The target is a thermonuclease family protein from Rhizobiaceae.

Target sequence: MPVPSVDRQATTAAIDRDAVRPPAPIPAAVQITMCGSGARINCVVDGDTIWLGGQNIRIADIDTPEIFSPQCAAERERGERAARRLQQLVNAGPIELRRGLRDEDRYGRKLRTLHRGGRSLGDILVAEGLARKWDGARRGWCA

Starting nanobody, numbered sequentially along the chain: QVQLVESGGGLVQPGRSLRLSCAASGYTISRDLVAWYRQAPGKQRELVASIFSVDNTYYADSVKGRFTISRDNGKNTVYLQMNSLKPEDTAVYYCNVNKLRYWGQGTQVTVSS

A model of the two together, with the target as the first chain:
């Protein structure tokens, strides 16, 4: 029969904080911002480029209009909408990063697709007219 | 069903070392982005280090040269080796897998004389 009063079972004075403490609360979700002038940690650059965990990620299944070197005002405006929409999609909940055949592009960016519940976030941007599926060639956004 | 369990925290004197572990179950973390964040009382959670692979790591400036992130895919575990600990490293440390999807419950690190 077990001893009713075993010091190892009852002591709070011997607490190893990692051995017996209750689980810490799960932290609030990290919110993704638009990238500014500071260090890029968790932020959106444009509709197909994001920084997560301090790492630069190119969203490999899409191309979006340029914000910083657009060929026309319509391109910049749609690119800005795509970037804000990507921010909203990433902030709406957990995402999964998936790798294709290549790990990095020639610039050292990680090539990943972003998914939630089995659906590509890139496909959502395409369905909303804010991106095109990437087929190996960049296409224009100006009439 | 997916669980991340952090361990290895504790109370240590400045200049000492700790090794934190983040063990995953219900999900294989090979090739995933895994990150360590920390949160001190009254402060926002901040990124400490992240890893895709042995060749793709990131460190916050405040820990660069003192902390090393690594992974052991055979044990489905990511480690944070923390050397030369300072009082400002005091925080609860959390691992995060697949950015924003899975978080551990945290392990306390306290650095004080």
């Amino acid at each position: 029969m077990p001893v009713p009063s075993v010091d190892r079972q009852a002591t709070t004075a011997a607490i190893d904080r990692d051995a017996v403490r209750p689980p810490a609360p799960i932290p609030a979700a990290v919110q993704i911002t638009m990238c500014g002038s500071g260090a890029r940690i968790n932020c959106v650059v444009d509709g197909d480029t994001i920084w997560l965990g301090g790492q630069n990620i190119r969203i490999a299944d899409i191309d979006t209009p340029e914000i910083f070197s657009p060929q026309c005002a319509a391109e910049r405006e749609r690119g800005e909408r795509a970037a804000r929409r990507l921010q909203q999609l990433v902030n709406a909940g957990p995402i999964e990063l998936r790798r294709g055949l290549r790990d990095e592009d020639r610039y050292g960016r990680k090539l990943r697709t972003l998914h939630r519940g089995g659906r590509s976030l890139g496909d959502i941007l395409v369905a909303e007219g804010l991106a095109r599926k990437w087929d190996g060639a960049r296409r224009g956004w100006c009439a | 069903q997916v669980q991340l369990v952090e361990s290895g925290g504790g109370l240590v004197q400045p200049g000492r070392s700790l090794r934190l572990s983040c063990a995953a179950s219900g999900y294989t973390i090979s090739r995933d982005l895994v990150a360590w964040y920390r949160q001190a009382p009254g402060k926002q959670r901040e990124l400490v280090a992240s890893i895709f692979s042995v060749d793709n790591t990131y460190y916050a400036d405040s820990v660069k040269g003192r902390f090393t992130i690594s992974r052991d895919n055979g044990k489905n575990t990511v480690y944070l080796q923390m050397n030369s600990l300072k009082p400002e490293d005091t925080a609860v440390y959390y691992c995060n897998v697949n950015k924003l999807r899975y978080w551990g419950q945290g392990t306390q690190v306290t650095v004080s004389s």

All structures and effects on binding are computed predictions, not measurements.

## Trial 1

Does giving the binder leucine in place of Phe52, asparagine in place of Ser53 and lysine in place of Arg101 compromise target recognition?

Prediction: No, recognition improves, and this variant becomes the template, the best design so far. Binder Leu52 keeps target Gln55 and Lys110 but releases Ile57 and Leu97, while Lys101 loses target Pro94. Asn53, longer than serine, gains a hydrogen bond to target Arg112, which may outweigh those losses.

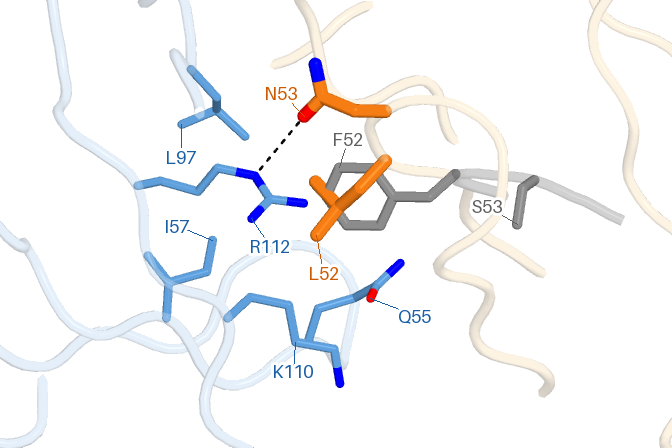
Binder Leu52 and Asn53 near Gln55, Lys110 and Arg112, with old side chains gray, new ones orange and target residues blue. Each close-up shows one of several predicted models, with close polar atoms joined by dashes; the description keeps to bonds found in a majority of the models.

## Trial 2

What would you expect phenylalanine in place of Leu33, glutamine in place of Ser50 and aspartate in place of binder Leu52 to do to binding?

Prediction: Probably weaken it greatly, with no reliable pose emerging. In the template, binder Leu33 and Ser50 lie against target Gly53, and Ser50 hydrogen-bonds to its backbone and to Gln55. Larger side chains may not fit there.

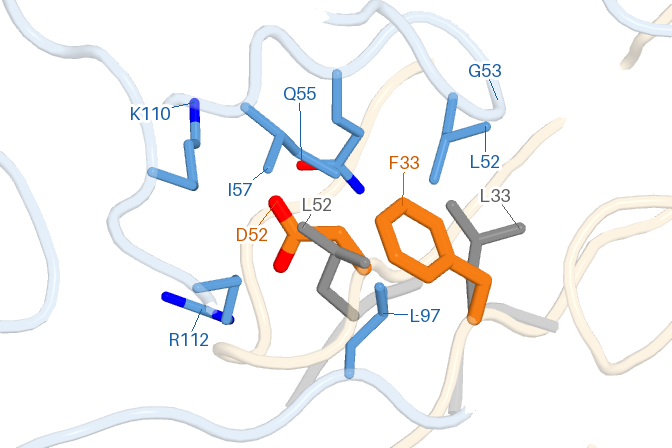
Binder Phe33 and Asp52, overlaid near target Leu52, Gly53 and Gln55.

## Trial 3

Is a variant with isoleucine in place of Leu33 and glutamate in place of Ser50 worse at binding than the template?

Prediction: Yes, far worse, and its placement is uncertain. Glutamate cannot donate a hydrogen bond as the serine hydroxyl can, and may crowd target Gly53, though isoleucine could share the blame.

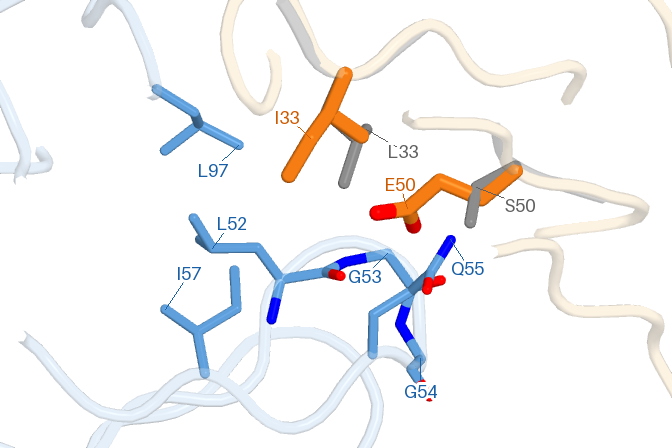
Binder Ile33 and Glu50, overlaid near target Leu52, Gly53 and Gln55.

## Trial 4

With histidine in place of Asn56 and tyrosine in place of Leu100, is the binder a weaker or stronger partner?

Prediction: Stronger, it appears, and both edits enter the template. In CDR2, His56 trades a hydrogen bond to target Arg112 for one to Glu104, keeps that to Asp103, and packs against both acids. Tyr100, like the leucine, only grazes the target, so histidine seems the likelier contributor.

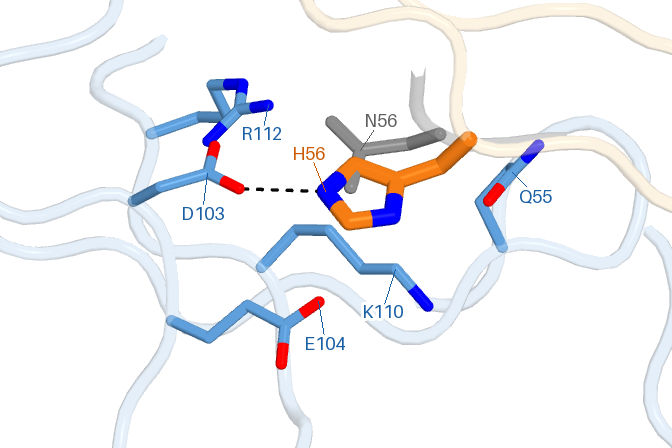
Binder His56 beside target Asp103, Glu104 and Arg112.

## Trial 5

Do isoleucine in place of binder Leu52, glycine in place of Val54 and tyrosine in place of His56 compromise recognition?

Prediction: Yes, recognition suffers, and the pose shifts. Ile52 exchanges target Lys110 for Ile57 and Leu97. Binder Gly54 gives up most of valine's packing on target Arg99 and Asp103, and Tyr56 loses the hydrogen bonds to both acids. The looser hold on this charged patch may be responsible.

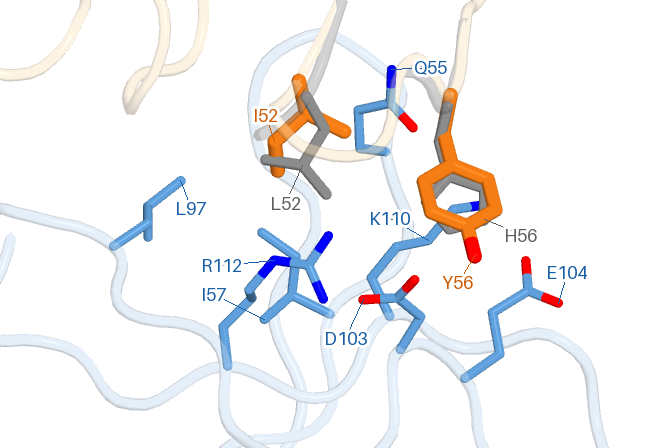
Binder Ile52 and Tyr56 near target Ile57, Leu97, Asp103 and Glu104.

## Trial 6

How might asparagine in place of binder Leu52, alanine in place of Val54 and alanine in place of Tyr100 affect binding?

Prediction: They probably weaken it sharply. Binder positions 52 and 54 lose all steady contact, and the nanobody sits differently, with Ala100 against target Phe68. Reduced hydrophobic packing from CDR2 may unseat it.

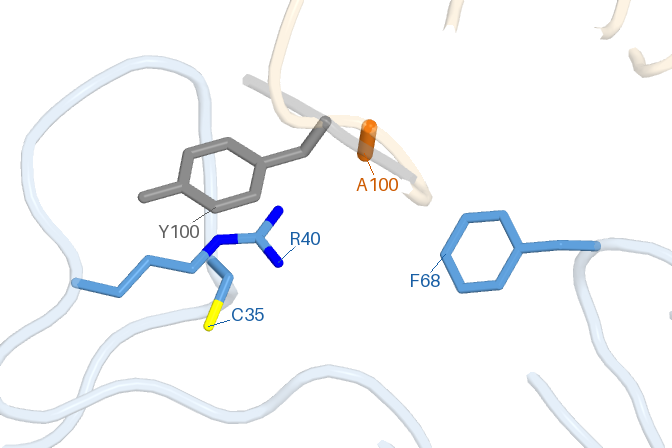
Binder Ala100 near target Cys35, Arg40 and Phe68, with the earlier binder superimposed.

## Trial 7

Does a variant with isoleucine in place of Ser50, arginine in place of Ile51 and aspartate in place of His56 bind worse than the template?

Prediction: Yes, much worse, with no dependable pose. Isoleucine lacks the hydroxyl that bonds to target Gly53 and Gln55, and aspartate may be repelled by target Asp103 and Glu104. Binder Ile51 hardly meets the target, but replacing it could disturb the fold.

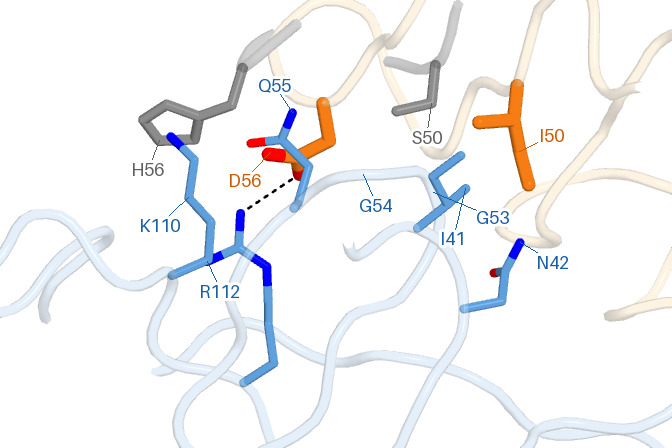
Binder Ile50 and Asp56 near target Gly53, Gln55 and Lys110.

## Trial 8

Do serine in place of Val54, serine in place of His56, tryptophan in place of Asn98 and proline in place of Tyr100 make a weaker or stronger partner?

Prediction: Apparently stronger, in a shifted pose, and this becomes the template. In CDR3, Asn98 only brushed the target. Trp98 spreads its rings across target Val30, Gln31, Ile32, Asn42, Leu52, Val90 and Ile95, and hydrogen-bonds to the Val90 backbone. Pro100 makes a backbone hydrogen bond with target Val30 and rests on Asn91 and Gly93.

Ser56 gives up the acids, but Ser54 now bonds to target Asp103 and Arg112. Covering the largely hydrophobic patch plausibly helps, though no edit is tested alone.

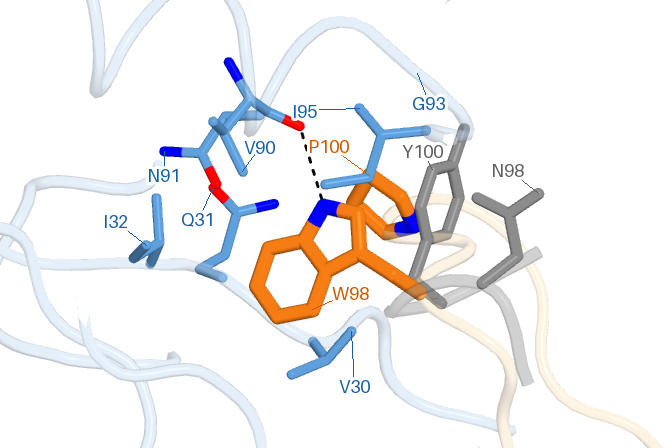
Binder Trp98 and Pro100 among target Val30, Ile32, Val90 and Ile95.

## Trial 9

Is recognition compromised by isoleucine in place of Leu33, phenylalanine in place of binder Leu52, serine in place of Asn53 and serine in place of Lys101?

Prediction: Yes, it declines, and the pose moves. Phe52 gains hydrophobic contacts but loses target Lys110. Ile33 leaves target Gly53 and Gln55, and Ser53 loses target Arg99 and Arg112. Ser101 bonds to the target's Val30 backbone, while Pro100 stops doing so. The new contacts seem not to repay the losses.

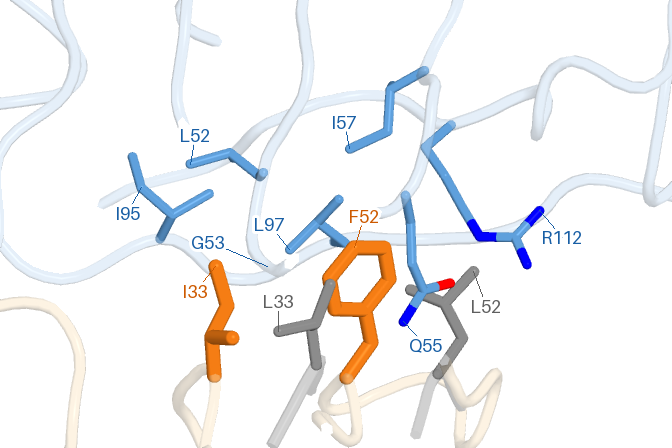
Binder Ile33 and Phe52 near target Leu52, Gln55, Ile57 and Leu97.

## Trial 10

What should phenylalanine in place of binder Leu52, serine in place of Asn53, aspartate in place of Trp98 and serine in place of Lys101 do to binding?

Prediction: Probably weaken it severely, leaving no credible pose. Three of these edits appeared in the milder setback of trial 9, casting suspicion on Asp98. A small, charged side chain is a poor match for target Val30, Val90 and Ile95.

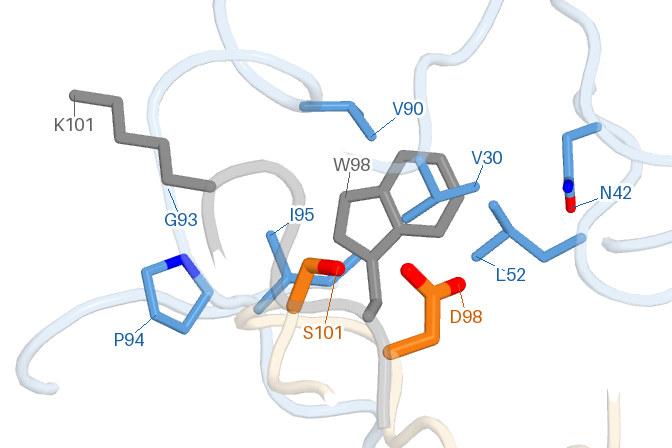
Binder Asp98 and Ser101, overlaid near target Val30, Val90 and Ile95.

## Trial 11

Is binding worse with lysine in place of Ser54, arginine in place of Tyr58, leucine in place of Asn96 and valine in place of Pro100?

Prediction: Yes, considerably, and the pose is unresolved. Lysine may be repelled by target Arg112, arginine removes the ring lying on target Gly54, and valine could loosen CDR3 beside target Val30. Binder Asn96 had no steady contact to lose.

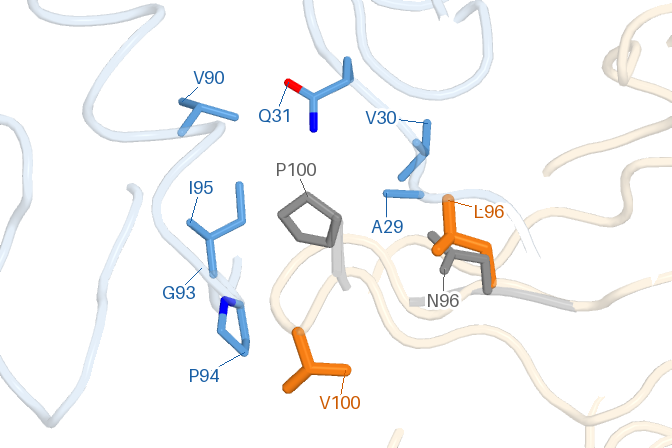
Binder Leu96 and Val100, overlaid near target Val30, Gly93 and Ile95.

## Trial 12

With glycine in place of Ile51 and glutamate in place of Tyr58, is the binder a weaker or stronger partner?

Prediction: Much weaker, it appears, with no trustworthy placement. Glycine leaves the backbone exposed at target Gly54, which probably suits a flat ring better than a carboxylate. Binder Gly51 may also destabilize CDR2.

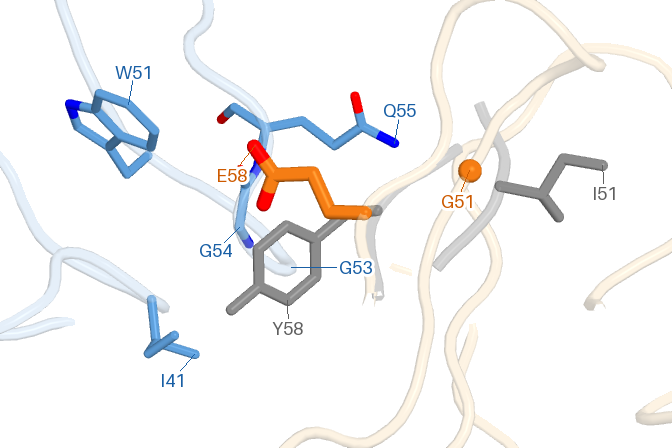
Binder Gly51 and Glu58, overlaid near target Gly54 and Gln55.

## Trial 13

Do isoleucine in place of Leu33, proline in place of binder Leu52 and glutamine in place of Tyr58 compromise recognition?

Prediction: Yes, heavily, and no clear pose forms. Ile33 still allowed one in trial 9. Proline may distort the strand facing target Gln55 and Lys110, while glutamine offers target Gly54 no ring.

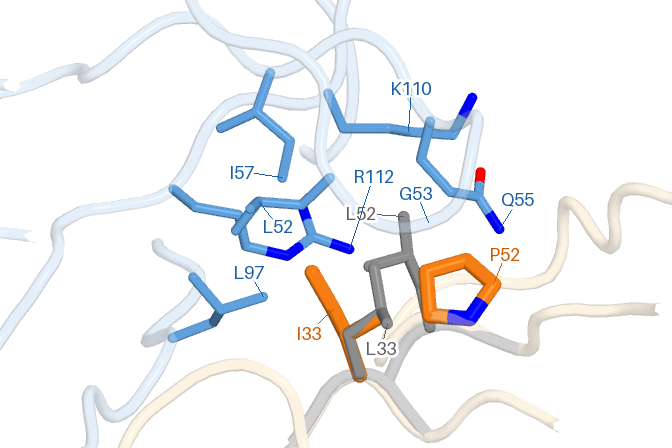
Binder Ile33 and Pro52, overlaid near target Leu52, Gln55 and Lys110.

## Trial 14

What would you expect from arginine in place of Asn53, tyrosine in place of Ser54, lysine in place of Tyr58 and arginine in place of Pro100?

Prediction: Probably far weaker binding, with the pose in doubt. Compact hydrogen-bonding residues give way to bulky ones beside target Arg99 and Arg112, which may repel Arg53. The rings resting on target Gly54 and Gly93 also disappear.

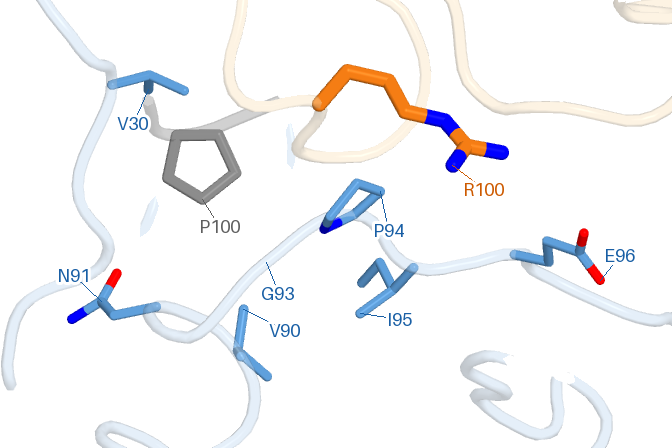
Binder Arg100, overlaid near target Val30, Asn91 and Gly93.

## Trial 15

Is a variant with threonine in place of Leu33 and leucine in place of Tyr58 worse at binding than the template?

Prediction: Yes, far worse, without a convincing pose. Threonine offers less hydrophobic surface to target Leu52, and leucine, although hydrophobic, may not lie flat on target Gly54. Either could account for the loss.

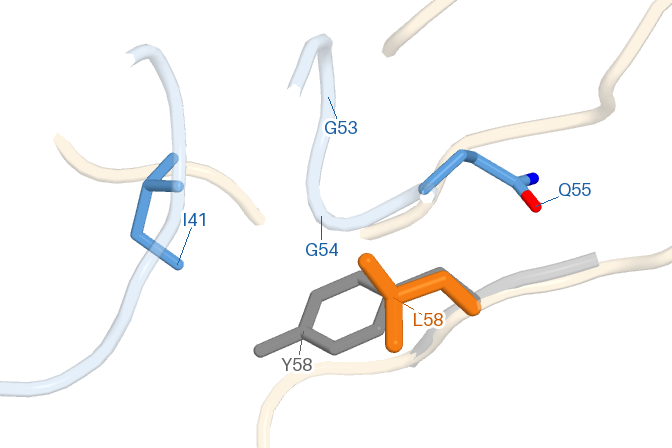
Binder Thr33 is paired with Leu58, shown overlaid near target Ile41, Gly53 and Gly54.

## What the target wants

The best design comes from trial 8, has a confidently modelled interface and is predicted to bind far better than the start.

Final sequence: QVQLVESGGGLVQPGRSLRLSCAASGYTISRDLVAWYRQAPGKQRELVASILNSDSTYYADSVKGRFTISRDNGKNTVYLQMNSLKPEDTAVYYCNVWKPKYWGQGTQVTVSS

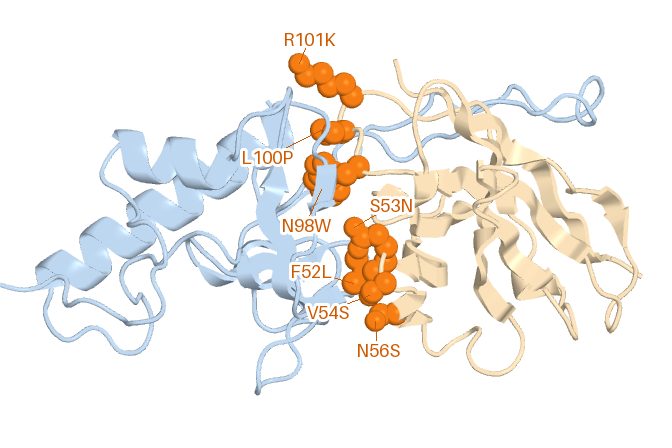
The final complex, with the target pale blue, the binder pale orange and changed side chains as orange spheres.

The predictions favor a large aromatic at binder position 98, covering target Val30, Ile32, Val90 and Ile95, with proline at 100. Around the target's Leu52 to Gln55 turn, they favor leucines at binder 33 and 52, a small hydroxyl at 50 and tyrosine at 58. Short polar residues at binder 53 and 54 suit target Arg112 and Asp103, while position 56 holds target Gln55 through its backbone. Binder framework residues Tyr37, Arg45, Leu47 and Trp103 complete the interface.

The predictions argue against enlarging Ser50, replacing Leu33 or Tyr58, and putting charges at binder 52, 53, 54 or 98. Because edits always came in groups, these preferences remain inferences.